Researcher: The target is a RING-type E3 ubiquitin transferase from Asteraceae, possibly just one domain of it: MGKRRRRTSSSSTSSSPSSSSSTNTSSPCSDTMQQLDAQLLFGIMLAALSNHELGATSEGTLVIQKALDHLLLSLLSKSPNSVMQSQQTLHIPLISLLPVLLNSKCSVVACSGLETVGAASLFSIEMNEQIASDGEIVKGLITAVTSSRRSVAMAACNALLDLLTTSVGRCKLLEFSAIDNLMFLNLHHLQFP

The starting nanobody, numbered sequentially along its chain: QVQLQESGGGLVQAGGSLRLSCAASGSNFTVVMMGWYRQAPGKEREFVATITLGGSTIYADSVKGRFTISRDNAKNTVYLQMNSLKPEDTAVYYCAVNVVYPSVPYSVIAYWGQGTQVTVSS

Structure prediction before any mutation:
Amino acid sequence: MGKRRRRTSSSSTSSSPSSSSSTNTSSPCSDTMQQLDAQLLFGIMLAALSNHELGATSEGTLVIQKALDHLLLSLLSKSPNSVMQSQQTLHIPLISLLPVLLNSKCSVVACSGLETVGAASLFSIEMNEQIASDGEIVKGLITAVTSSRRSVAMAACNALLDLLTTSVGRCKLLEFSAIDNLMFLNLHHLQFP
Amino acid sequence: QVQLQESGGGLVQAGGSLRLSCAASGSNFTVVMMGWYRQAPGKEREFVATITLGGSTIYADSVKGRFTISRDNAKNTVYLQMNSLKPEDTAVYYCAVNVVYPSVPYSVIAYWGQGTQVTVSS
């Protein structure tokens, strides 16, 4: 279980002060860089995730959360009609990090990753196809559905419903036996189109 | 063809509240994601909040804790409850929906509303 090593936004519900102590959180070296600086954000997130000791501190967890928020908001700030421009988008770095987020022992980080799976998978067909075709993301998602952490399991169910709304998502989840896991969880409220 | 009907904008004093609504109508589609964007004069359109068919929600940092997005799947309607409004929230708010058609199963298609003005006076 992600304990003190991952003191994430469980304290962030009332930790507005930490963001107020650094007025522009991206200000040190990148304020002039727009949503196109995916490689820098990817590098920052990889550093925090690769250094387990650094990533487990409250500071490392905050860095992971802020990098994820920035990548996701950069994606969502693009026009929904930008499918033709998706090849130059930031979603490749995001896809690469999702398995690590979903496997986090910190419930807040795992839930954030799961919400990102859901929203990104329905933003564009390219993101949908990449997420639904990624075995590590799908394994993390299926594992999260059976999590003993209730918030994580609920977020995983929401993300599964999102992936199941597309024919690609349905096909890939069947391949990974996701339907058997859903029947085991007895998720009576799921609606399959 | 999806048609979007937005409502709920207007003028309000700082600290006040407004509730925006957007209904998607038409046939033979599934609304998989609904959300709100806004554009202040002289600025680029920015993301505000989105909610997926499965219930996942994402908010822009500037509105977290003040705005709540929700949807009624039976009515294909999304709502944005805006509390503790600030003058900085003044903008035209656009509903955006992503849909999937059974006849075009490998596409997610986006539609935009006409926009509704929200003005927050000090």

Modeller: Every structure and outcome here is predicted, and none rests on a binding measurement.

Researcher: What does Ala96Val/Ala110Asp do in the first trial?

Modeller: Computed binding goes down sharply. In CDR3, Ala110 rests against target Pro80, while Ala96 has no stable partner. The variant finds no reliable placement. A charge beside proline may be costly, but the swaps cannot be judged separately.

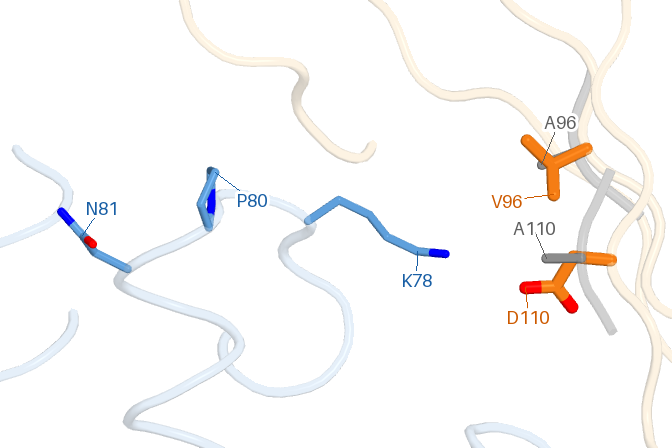
Ala96Val/Ala110Asp near target Lys78, Pro80 and Asn81, with old side chains gray, new ones orange and target residues blue. Dashes in these pictures mark polar contacts in a single prediction; the text goes by what most predictions agree on, which may be fewer bonds.

Researcher: And Thr52Ile, in CDR2?

Modeller: The modelled interface deteriorates badly. Thr52 packs against target Ala119, Leu122 and Asp162 and hydrogen-bonds to that aspartate. Isoleucine, lacking a hydroxyl, contacts only Gly118 and Ala119. The binder's Ser56 also loses its bond to Asp162, suggesting that the two hydroxyls work together.

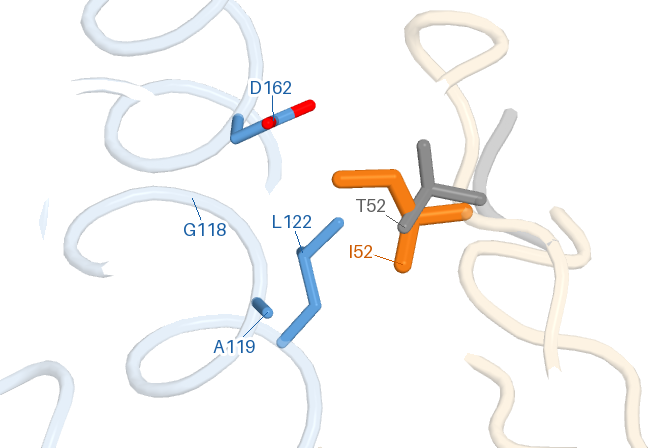
Thr52Ile with target Gly118, Ala119, Leu122 and Asp162, the old binder overlaid on the new pose.

Researcher: How about Met33Glu/Pro105Thr?

Modeller: That pair is expected to hurt greatly, and the pose becomes uncertain. Met33 in CDR1 covers target Ala119, Leu122 and Phe123, and the backbone of CDR3's Pro105 bonds to target Ser167. Glutamate probably suits that hydrophobic patch poorly, though losing proline's rigidity could also matter.

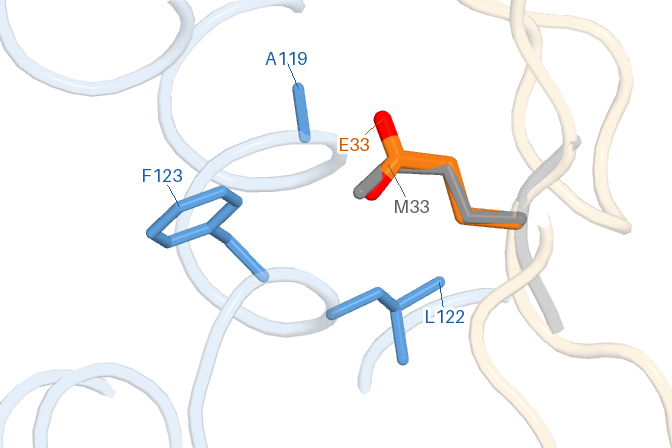
Met33Glu overlaid on the earlier pose, beside target Ala119, Leu122 and Phe123.

Researcher: What happens with Ser56Tyr?

Modeller: Computed binding goes down steeply, with no convincing pose. Ser56 in CDR2 hydrogen-bonds to target Asp162. Tyrosine also has a hydroxyl, but carries it beyond a bulky ring, probably too far out to make the same bond.

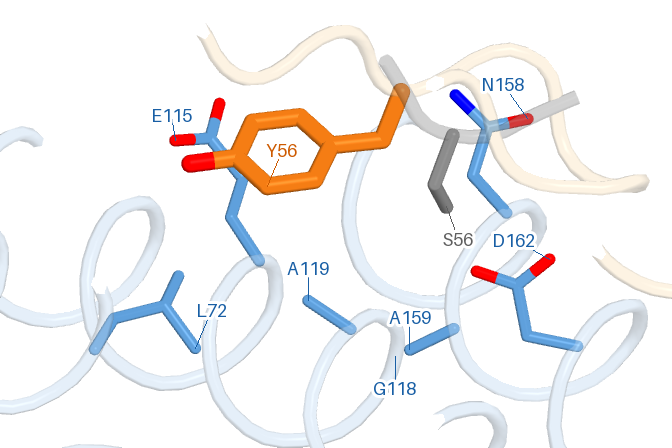
Ser56Tyr among target residues including Glu115, Asn158 and Asp162.

Researcher: And Val32Tyr/Ser56Leu?

Modeller: The modelled interface deteriorates severely, leaving the placement unresolved. Val32 in CDR1 normally leans on target Leu122, where tyrosine may be too large. Leucine at 56 cannot hydrogen-bond to target Asp162 through its side chain. Either swap could be responsible.

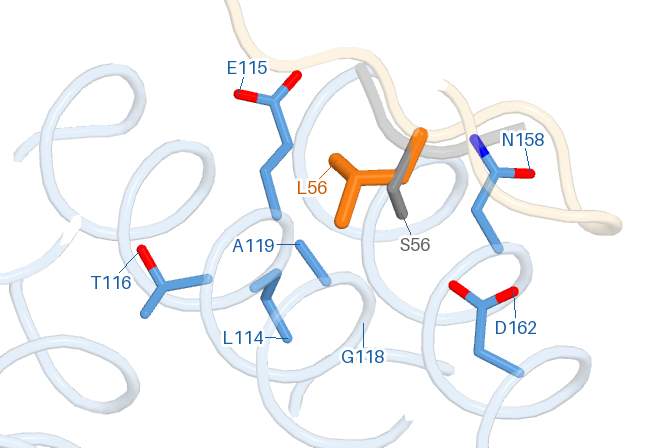
Ser56Leu superposed on the earlier pose, near target Glu115, Asn158 and Asp162.

Researcher: What comes of Gly54Asp?

Modeller: It is expected to hurt a great deal, and no dependable pose emerges. The backbone of Gly54 in CDR2 bonds to target Asp162. An aspartate here would plausibly repel that acid, and might also strain a turn that needs glycine's flexibility.

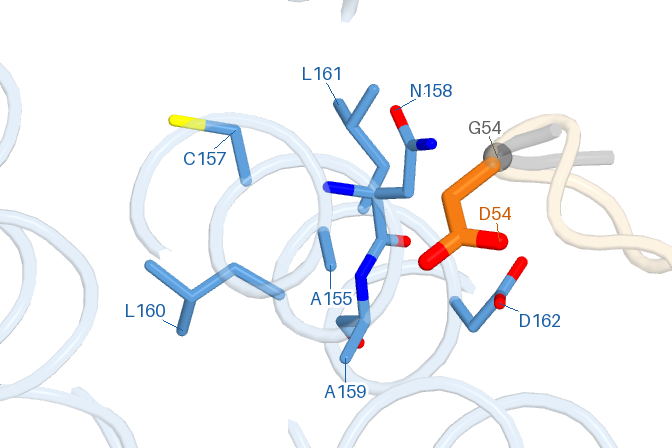
Gly54Asp overlaid on the earlier pose, near target Asn158, Leu161 and Asp162.

Researcher: What about Val100Thr, in CDR3?

Modeller: Computed binding is essentially unchanged. Val100 only grazes target Thr165, and the similarly sized threonine makes no lasting contact. The pose moves and the binder's Pro105 loses its bond to target Ser167, so that bond seems dispensable. The starting sequence remains the working design.

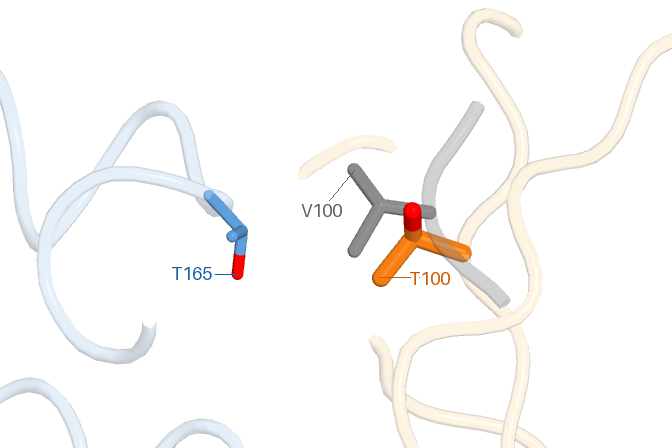
Val100Thr beside target Thr165.

Researcher: How does Ile58Arg/Tyr106Asn fare?

Modeller: The modelled interface deteriorates drastically, with no trustworthy pose. Ile58 in CDR2 sits against target Leu72, Leu76, Glu115 and Ala119, and Tyr106 in CDR3 against target Val168. Despite the nearby glutamate, arginine may fit that largely nonpolar site badly, while asparagine gives up the aromatic ring. Their separate costs are unknown.

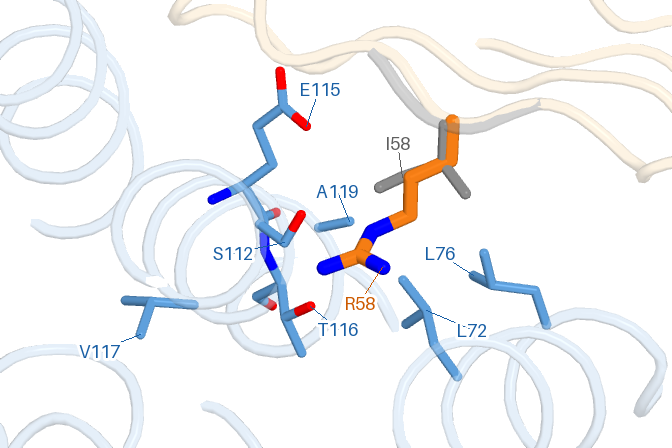
Ile58Arg superposed on the earlier pose, among target Leu72, Leu76, Glu115 and Ala119.

Researcher: And Thr50His/Asn98Tyr?

Modeller: Computed binding goes down by a wide margin. Thr50 in CDR2 just brushes target Leu76, and Asn98 in CDR3 bonds to the backbone of target Leu122. Both replacements bring rings, so crowding is possible, but the pose is too uncertain to show it.

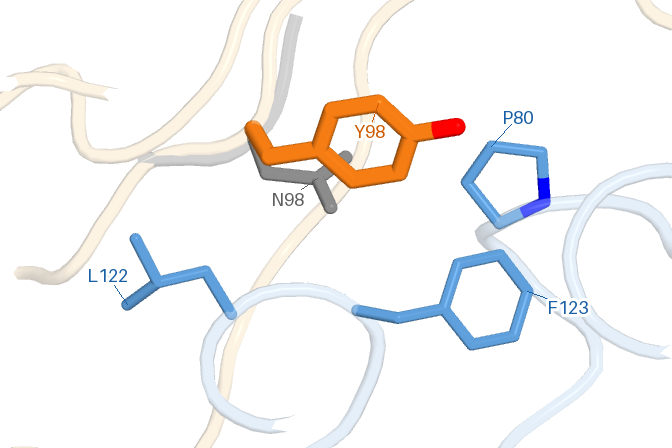
Asn98Tyr overlaid on the earlier pose, near target Pro80, Leu122 and Phe123.

Researcher: What does Ser56Gly do?

Modeller: It is expected to hurt. Serine's bond to target Asp162 gives way to a faint contact with target Asn158. The pose shifts, and framework Lys64 loses its salt bridge to target Asp69. With tyrosine and glycine each unfavorable alone, the position seems to need a short hydrogen-bond donor.

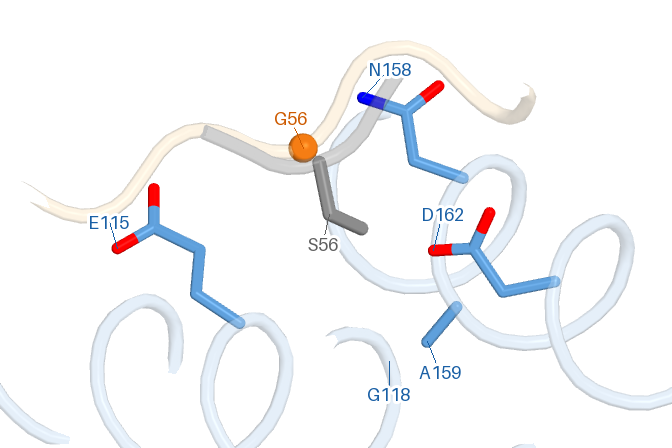
Ser56Gly near target Glu115, Asn158 and Asp162.

Researcher: How about Pro105Trp/Ser107Ala?

Modeller: The modelled interface deteriorates. Originally, Pro105 bonds to target Ser167 and Ser107 skims target Ile125. In a shifted pose, Trp105 packs against target Leu94, Thr116, Ala120, Phe123 and Met127, and the two new residues form backbone bonds with target Leu94 and Ile92. However, the binder's Met33, Leu53 and Tyr106 lose their contacts with target Leu122, Thr165 and Val168, respectively. The new packing apparently fails to compensate.

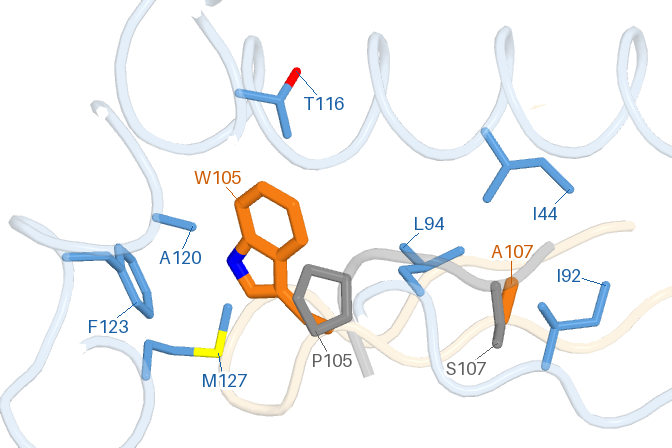
Pro105Trp/Ser107Ala with target Ile92, Leu94 and Phe123, the old binder overlaid on the new pose.

Researcher: And Val32Asp?

Modeller: Computed binding goes down heavily, and the binder has no clear placement. Valine offers target Leu122 a compact hydrophobic partner. Aspartate likely loses that packing and puts a charge against the leucine, not far from the target's acidic Asp162.

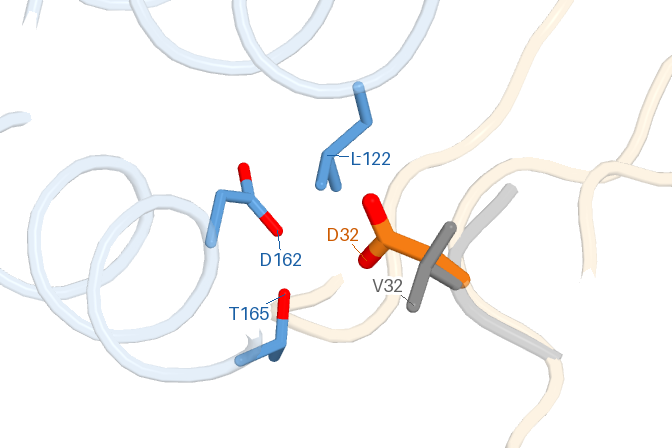
Val32Asp superposed on the earlier pose, near target Leu122, Asp162 and Thr165.

Researcher: What of Leu53Val/Asn98Glu?

Modeller: Together they are expected to hurt substantially, with no settled pose. Leu53 in CDR2 lies against target Thr165, which valine may not reach. Glutamate lacks the amide donor that Asn98 offers the backbone of target Leu122, and adds a charge. Neither swap is tested alone.

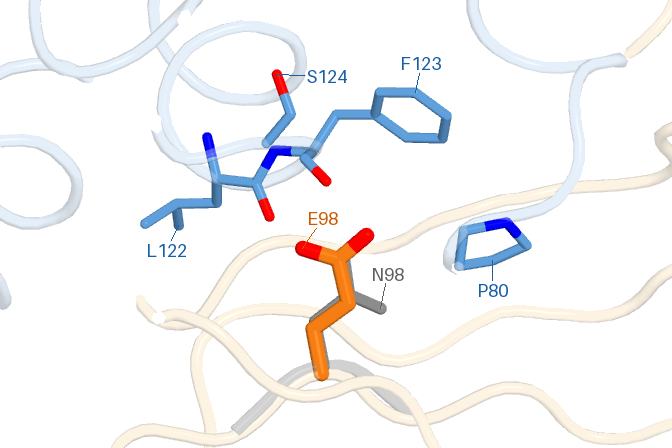
Asn98Glu overlaid on the earlier pose, near target Leu122, Phe123 and Ser124.

Researcher: What happens with Val100Leu?

Modeller: The modelled interface improves, and this becomes the working design. Where valine only grazes target Thr165, leucine lightly touches Ile125, Thr165 and Thr166. Since threonine changes little, extra nonpolar reach may be what helps. The contacts explain this only partly, because the binder also loses Leu53's packing on target Thr165 and the bonds from Asn98 and Pro105 to target Leu122 and Ser167.

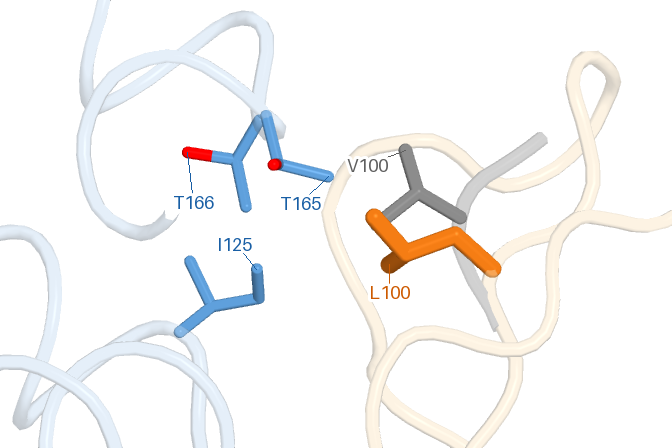
Val100Leu beside target Ile125, Thr165 and Thr166.

Researcher: And Ile109Gln/Ala110Gln on top of that?

Modeller: Computed binding goes up, and both CDR3 swaps join the working design. Ile109 has only a glancing contact with target Asn81, and Gln109 has no steady partner. Gln110 rests on target Pro80, as alanine does. The binder's Ser107 gains a hydrogen bond to target Asn81, while its Val108 leaves target Ser124. The loop may sit more favorably, but neither swap can take the credit alone.

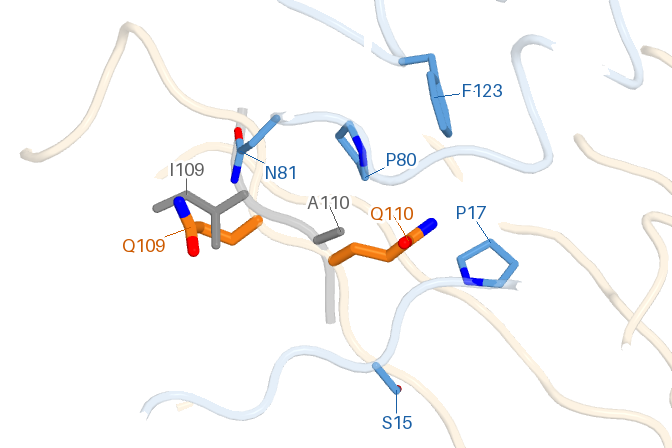
Ile109Gln/Ala110Gln near target Pro80, Asn81 and Phe123.

Researcher: Which design is best overall?

Modeller: The one carrying Val100Leu/Ile109Gln/Ala110Gln. Its interface is confidently modelled, and its predicted binding is far better than the starting design's: QVQLQESGGGLVQAGGSLRLSCAASGSNFTVVMMGWYRQAPGKEREFVATITLGGSTIYADSVKGRFTISRDNAKNTVYLQMNSLKPEDTAVYYCAVNVLYPSVPYSVQQYWGQGTQVTVSS

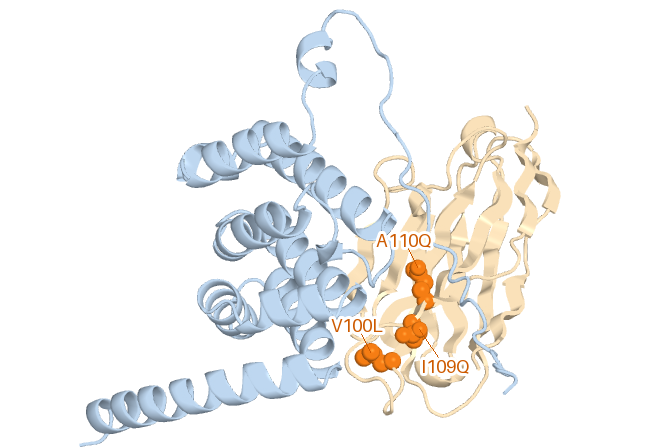
The final complex, with the target pale blue, the binder pale orange and side chains that differ from the start as orange spheres.

Researcher: What does this target want from a binder?

Modeller: The predictions favor small hydrogen-bond donors around target Asp162: the hydroxyls of Thr52 and Ser56 and the backbone of Gly54. They also favor hydrophobic cover for the target's helices, with Val32 on Leu122, Met33 on Ala119, Leu122 and Phe123, and Ile58 on Leu72, Glu115 and Ala119. Framework Phe47 covers target Leu73 and Leu76, and Tyr37 bonds to the latter's backbone, though neither binder residue is varied.

CDR3 appears more adaptable. In the best design, Leu100 and Val108 meet target Ile125, Tyr106 meets target Val168, Val108 and Gln110 rest on target Pro80, and Ser107 bonds to target Asn81.

The predictions argue against acids at binder positions 32 and 54, removing the hydroxyl at 52, and enlarging or removing the side chain at 56. Charges at 33, 58, 98 and 110 are also suspect, although those appear only in paired swaps.